# Edits to a nanobody designed against an aphid deaminase

Target, 2-iminobutanoate/2-iminopropanoate deaminase isoform X2 from Aphididae: MAGQAVKYGDTVYLSGALGLDVNTGKLVEGGAGPETTKALENIQRILEASQSSFRSVVKTTVLLADIKDGPTVNEIYKQFFVQPYPARAMFQVANLPLGAKIEIEVVAAVNK

Starting nanobody (VHH): QVQLQESGGGLVQAGGSLRLSCAASGSLSSIRFVGWYRQAPGKQRELVAHSIIGKPPGYADSVKGRFTISRDNAKNTVYLQMNSLKPEDTAVYYCNAIKRLSEDRFGSYWGQGTQVTVSS

Computed backbone of the complex, before any changes:
């Protein structure tokens, strides 16, 4: 694990997650759809390791390489969250690491 | 763990129809999201249709009106009916499922794909 979660008080801050296959260290094939799914799976693992969960996420920031991928990303994203839904920003950036099509960063509460 | 297997691909002439199947190893009624993606050589994998339990199906603009996604819970199978096919629809078609495993956990599963080739 890259150790990309920092706790302060009852809040955990995750660094941005990419659609990386944990076994190969490479982006999954297929672009924004598969990358979104994998990024959210990676977030799930980091949240669990941080005594948190998707239910405890309060804020997400979704970074897109291409805003046209927004609808696809949104449909997948919606499958991983339950009420209460986190606040969200979604926008296009100039470039993402490794040529990724999406990066998602998360702020969550520690589970009580 | 859900295993997905696509079938029904093949060669079809432009204007023709084809029905793809995605067979799930578990109960389909417990799988909240199923999506059909396609990937042409050198292109990104595109979500073309999706089904969410309790919601209307969704389609990409490029296939709206021509493709229909449906579920058969008795057969644990999701279908993609593809009508008025065009050469641009040529791709490997993949089935993806997102399932709620518990209150706070989700799993995602992919099939291995089925080739659809539309000749002019």

The site is a largely helical surface of the target, where Gln79 and Phe80 lie among the charged residues Glu41, Glu48, Arg55, Glu75 and Lys78. The binder meets it with all three CDR loops and part of its framework. Numbering is sequential along each chain and follows no antibody scheme.

All structures and outcomes here come from computation, not from an assay. Each mutant is compared with its parent, the best design so far, and edits carry forward only where stated.

1. Binder Arg105, a CDR3 residue that forms a salt bridge with target Glu48, is changed to Lys. The edit is predicted to be harmless but brings no gain. Lys only grazes target Gln44 and Glu48, and binder Asp104 stops packing against target Arg55. Positive charge may matter more here than an exact pairing.

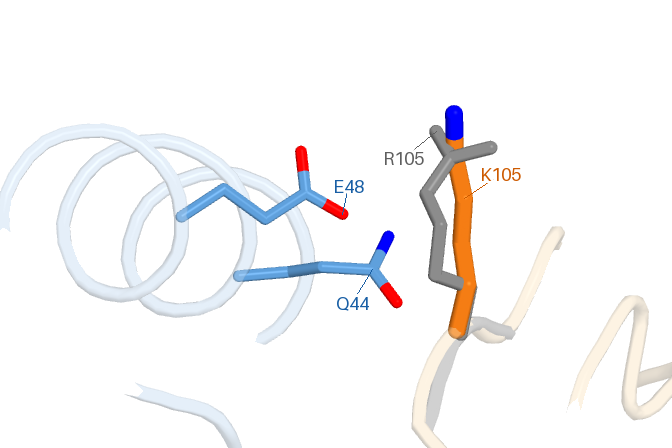
Arg105 (gray) to Lys (orange), with target Gln44 and Glu48 in blue. Dashes in these pictures mark polar contacts in a single prediction; the text counts only contacts that most of the models share.

2. Arg105 to Tyr replaces the same partner of target Glu48 with a neutral aromatic. The calculation strongly disfavors it. No reliable pose emerges, and the loss of a charge complementary to Glu48 is a likely cause.

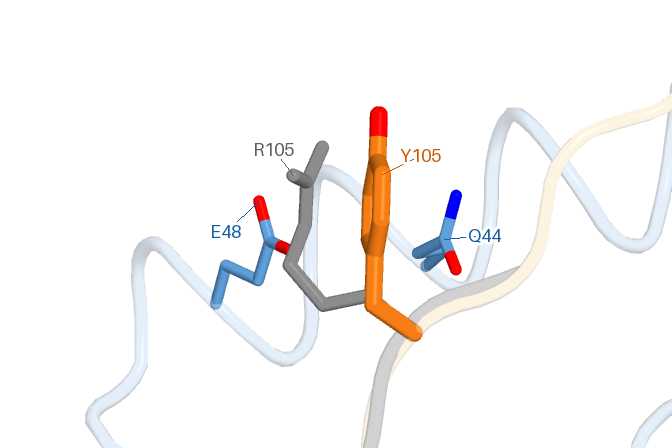
Arg105 to Tyr, with target Gln44 and Glu48.

3. Ile98 to Val shortens a CDR3 side chain that rests against target Gln79 and Phe80. This is predicted to be harmful. Val still reaches Phe80 but not Gln79, and binder Ser108 loses its packing against target Glu41. The smaller residue probably fills the space less well.

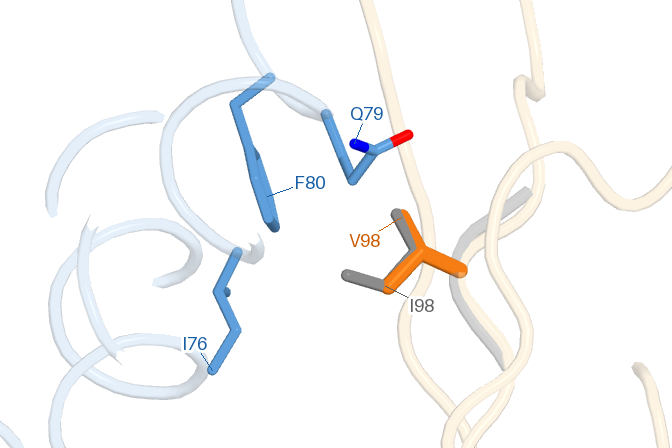
Ile98 to Val, with target Ile76, Gln79 and Phe80.

4. Ser108 to Phe enlarges a CDR3 residue lying against target Glu41. The mutant is disfavored by the calculation. Its placement is uncertain, but a bulky nonpolar ring plausibly fits poorly beside a carboxylate.

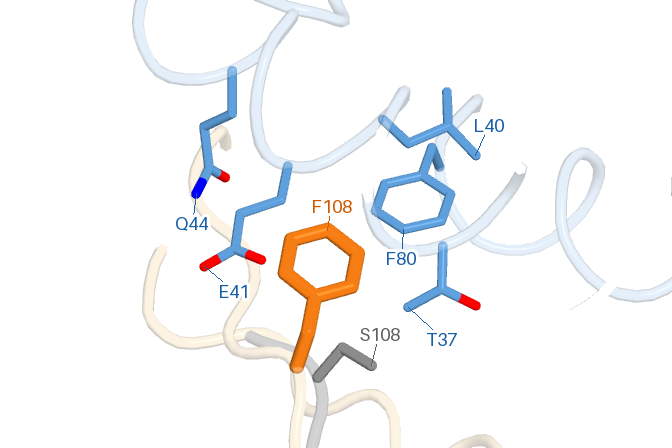
Ser108 to Phe, with target Thr37, Leu40, Glu41, Gln44 and Phe80.

5. Glu103 to Val and Phe106 to Leu are made together in CDR3. Glu103 forms a salt bridge with target Arg55, while Phe106 contacts target Phe54, Gln79 and Phe80 and hydrogen-bonds through its backbone to target Gln44. The pair is predicted to be very harmful. There is no dependable pose to explain why, and neither edit can be blamed alone.

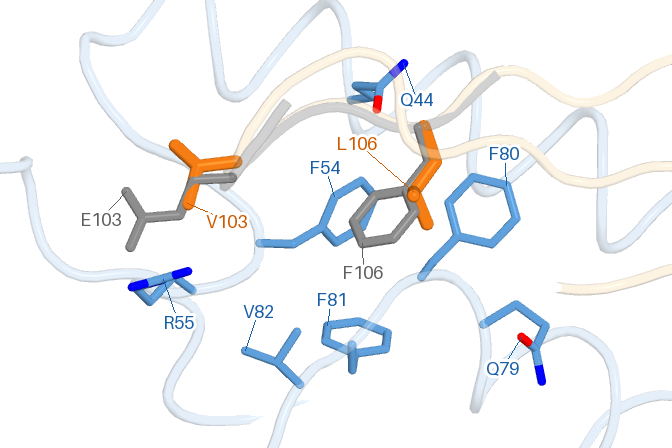
Glu103 to Val and Phe106 to Leu, with target residues including Phe54, Arg55 and Phe80.

6. Phe33 to Asn puts a small amide in place of the CDR1 ring that leans on target Gln79. The calculation disfavors this by a wide margin. The complex cannot be modelled with confidence. The ring may supply needed packing, support the binder's own loops, or both.

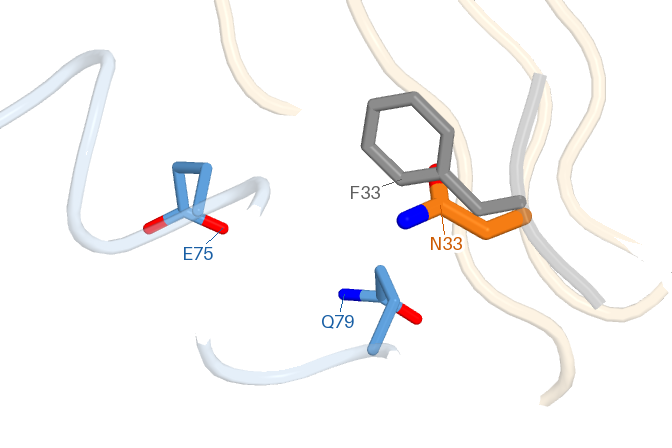
Phe33 to Asn, laid onto the parent's pose, with target Glu75 and Gln79.

7. Arg105 to Leu offers target Glu48 an aliphatic side chain instead of its salt-bridge partner. The predicted harm is large. No trustworthy pose results, and the comparison with Lys suggests that hydrocarbon cannot stand in for positive charge.

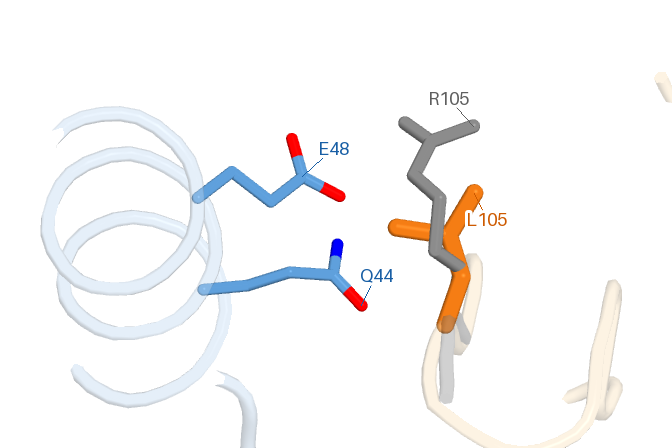
Arg105 to Leu, with target Gln44 and Glu48.

8. Ser108 to Asp makes the binder residue next to target Glu41 acidic. This mutant is strongly disfavored by the calculation. Its contacts are unresolved, although repulsion between the two carboxylates is a reasonable inference.

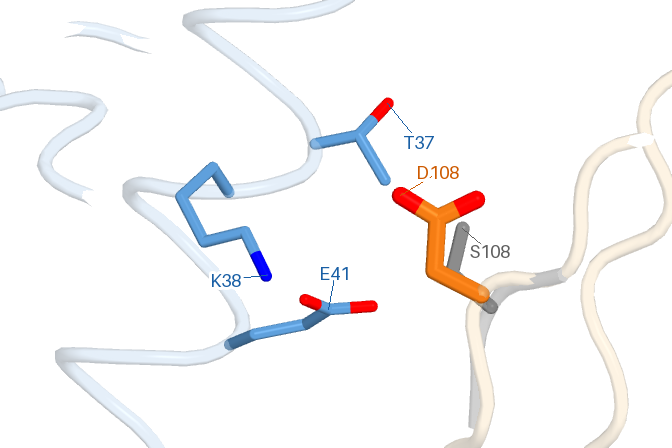
Ser108 to Asp, laid onto the parent's pose, with target Thr37, Lys38 and Glu41.

9. Asp104 to Arg and Arg105 to Glu reverse two adjacent CDR3 charges. Asp104 touches target Ser53 and pairs with target Arg55, and Arg105 pairs with target Glu48. The reversal is predicted to be very harmful. The pose is uncertain. Each new residue would presumably face a like charge, but their effects cannot be separated.

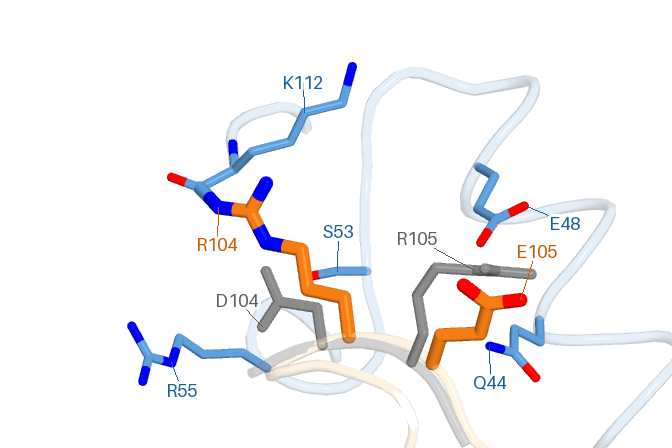
Asp104 to Arg and Arg105 to Glu, with target residues including Glu48, Ser53 and Arg55.

10. Binder Lys55, in CDR2, has no consistent target contact and is changed to Glu. The calculation favors the edit, and this mutant becomes the parent. Glu55 forms a salt bridge with target Lys78, so the gain probably comes from replacing a like charge with an opposite one.

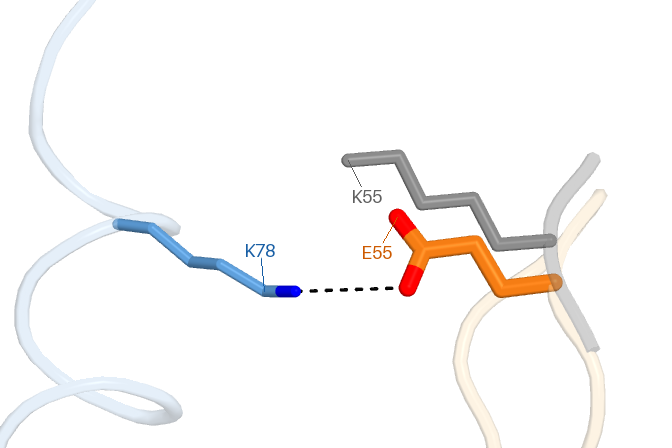
Binder Lys55 to Glu, with target Lys78.

11. Arg105 to Tyr is made in the new parent, where Arg105 still pairs with target Glu48. It is again strongly disfavored by the calculation. Tyr lies against target Gln44 instead of Glu48, and the binder's own Gln44, in the framework, loses contact with target Gly31. The ring's packing apparently cannot make up for the missing charge.

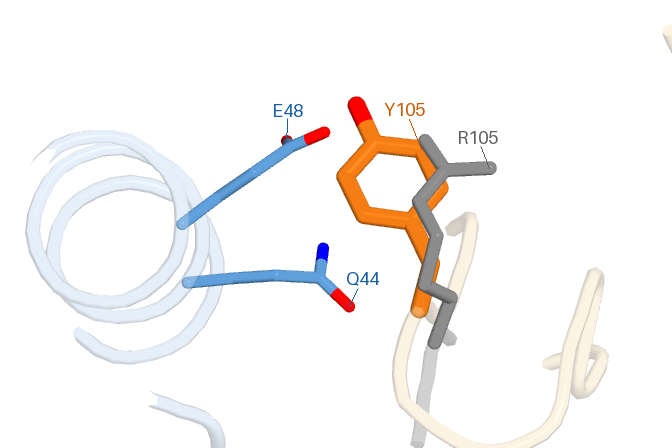
Arg105 to Tyr, with target Gln44 and Glu48.

12. Glu103 to Leu and Phe106 to Val replace, respectively, the salt-bridge partner of target Arg55 and the ring touching target Phe54, Gln79 and Phe80. Together they are predicted to be helpful, and both pass into the parent. Leu103 lies against Arg55, while Val106 keeps the Phe80 contact and the backbone hydrogen bond to target Gln44. Binder Arg100 now hydrogen-bonds to the backbone of target Gln79 and Phe80 and touches target Val82, although binder Ser108 loses a backbone hydrogen bond to target Glu41. The loop may settle differently and so bring Arg100 into play. Neither edit can be credited alone, but the contrast with mutant 5 suggests that side-chain shape matters as well as hydrophobicity.

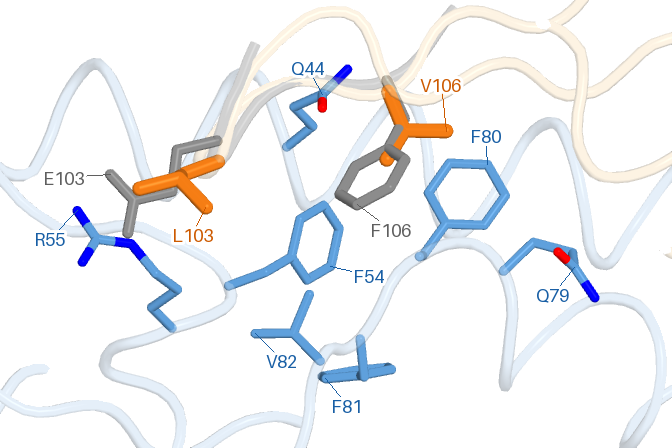
Glu103 to Leu and Phe106 to Val, with target residues including Arg55, Gln79, Phe80 and Val82.

13. Arg100 to Leu is combined with Val106 to Pro. Arg100 bonds to the target backbone at Gln79 and Phe80 and touches Val82, while Val106 contacts target Phe80 and bonds to target Gln44. The calculation heavily disfavors the combination. No reliable pose is found. Leu cannot donate side-chain hydrogen bonds, and Pro lacks a backbone NH and constrains the loop, so either could be responsible.

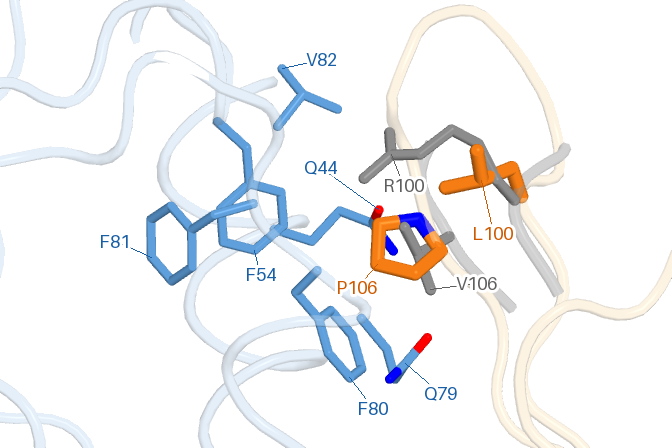
Arg100 to Leu and Val106 to Pro, laid onto the parent's pose, with target residues including Gln44, Gln79 and Phe80.

14. Gly107 to Ala adds a methyl group at a CDR3 position with no stable target contact. The edit is favored by the calculation and joins the parent. Ala only brushes target Glu41, but neighboring Ser108 gains backbone and side-chain hydrogen bonds to that residue. Target Val82 now contacts binder Leu103 instead of Arg100. The benefit is probably indirect, through a less flexible loop.

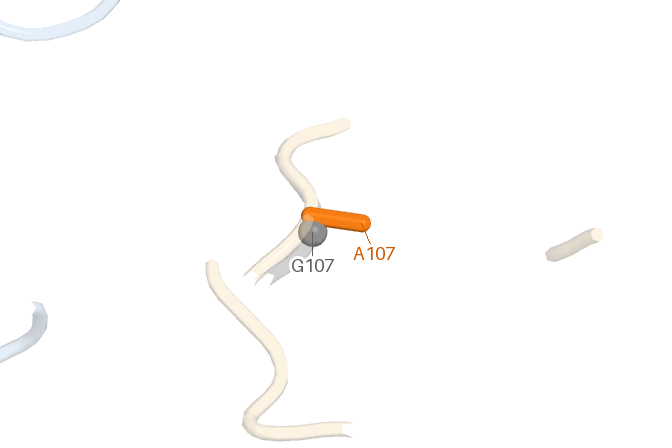
Gly107 to Ala, with no target residue close enough to be drawn.

15. Ser108 to Thr adds a methyl group to the residue now doubly hydrogen-bonded to target Glu41. The change is predicted to be harmless, with no advantage, and the parent keeps Ser. Thr retains one hydrogen bond and packs against target Thr37, Glu41 and Phe80, while binder Tyr37 loses contact with target Gly33. Gains and losses appear to cancel.

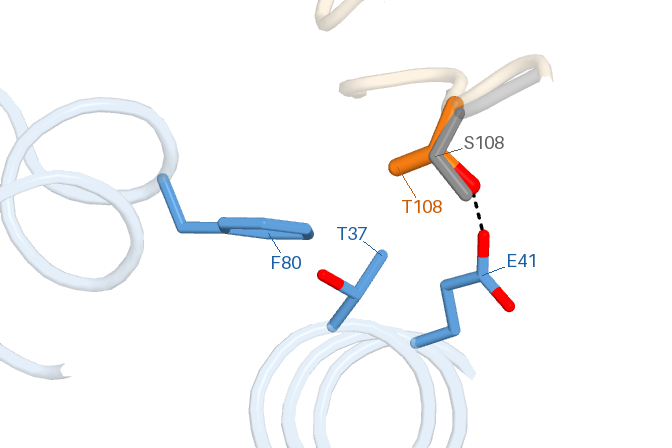
Ser108 to Thr, with target Thr37, Glu41 and Phe80.

16. Ile98 to Thr makes the side chain against target Gln79 and Phe80 smaller and polar. The calculation strongly disfavors this mutant. Its pose is unresolved, but together with the Val result it suggests a need for both bulk and nonpolar character.

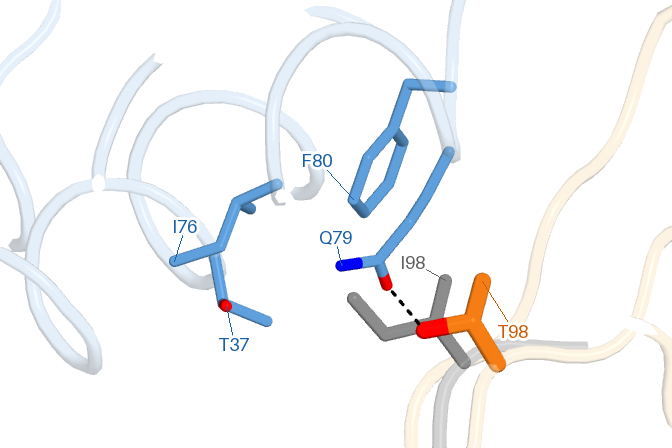
Ile98 to Thr, with target Thr37, Ile76, Gln79 and Phe80.

17. Arg100 to Lys and Leu103 to Val are made together. Arg100 bonds to the backbone of target Gln79 and Phe80, and Leu103 rests on target Arg55 and Val82. The pair is predicted to be harmful. Lys merely skims Gln79 and Val82, and Val103 makes no lasting contact. Lost hydrogen bonds and shorter reach may both contribute.

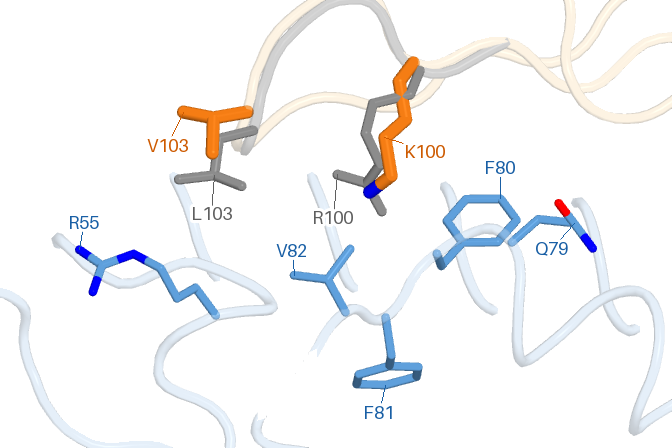
Arg100 to Lys and Leu103 to Val, with target residues including Arg55, Gln79, Phe80 and Val82.

The best design overall is mutant 14, which carries Lys55 to Glu, Glu103 to Leu, Phe106 to Val and Gly107 to Ala. The calculation strongly favors it over the start, and its interface is predicted with confidence.

Final nanobody: QVQLQESGGGLVQAGGSLRLSCAASGSLSSIRFVGWYRQAPGKQRELVAHSIIGEPPGYADSVKGRFTISRDNAKNTVYLQMNSLKPEDTAVYYCNAIKRLSLDRVASYWGQGTQVTVSS

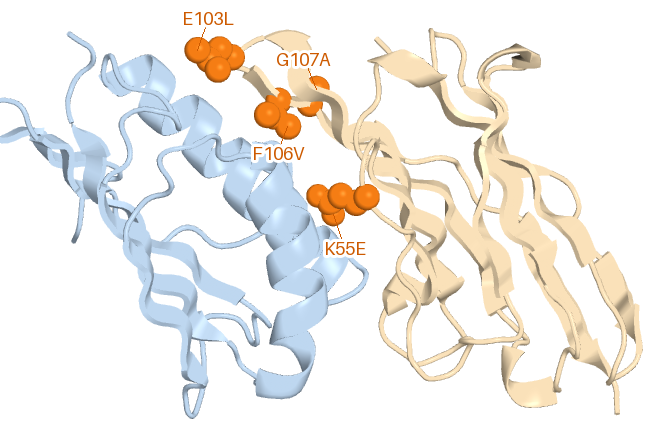
The final complex, with the target pale blue, the binder pale orange and the side chains that differ from the start as orange spheres.

Against this target, the predictions favor a binder that covers target Gln79 and Phe80 with nonpolar side chains: Phe at 33, Ile at 98 and Val at 106. Val106 is favored in combination with Leu103, which reaches target Arg55 and Val82, while binder Arg100 bonds to the target backbone. Around this patch they favor complementary charges, with Arg or Lys at binder 105 near target Glu48 and Glu at binder 55 near target Lys78. Binder Asp104 pairs with target Arg55, although it is never edited alone. Near target Glu41, they favor Ala at 107 and a small hydroxyl residue at 108.

The calculation disfavors neutral replacements at binder 105, smaller or polar residues at 98, Asn at 33, and bulk or negative charge at 108. It also disfavors reversing the charges at 104 and 105, replacing Arg100, placing Val at 103, and placing Leu or Pro at 106, although that evidence comes only from paired edits.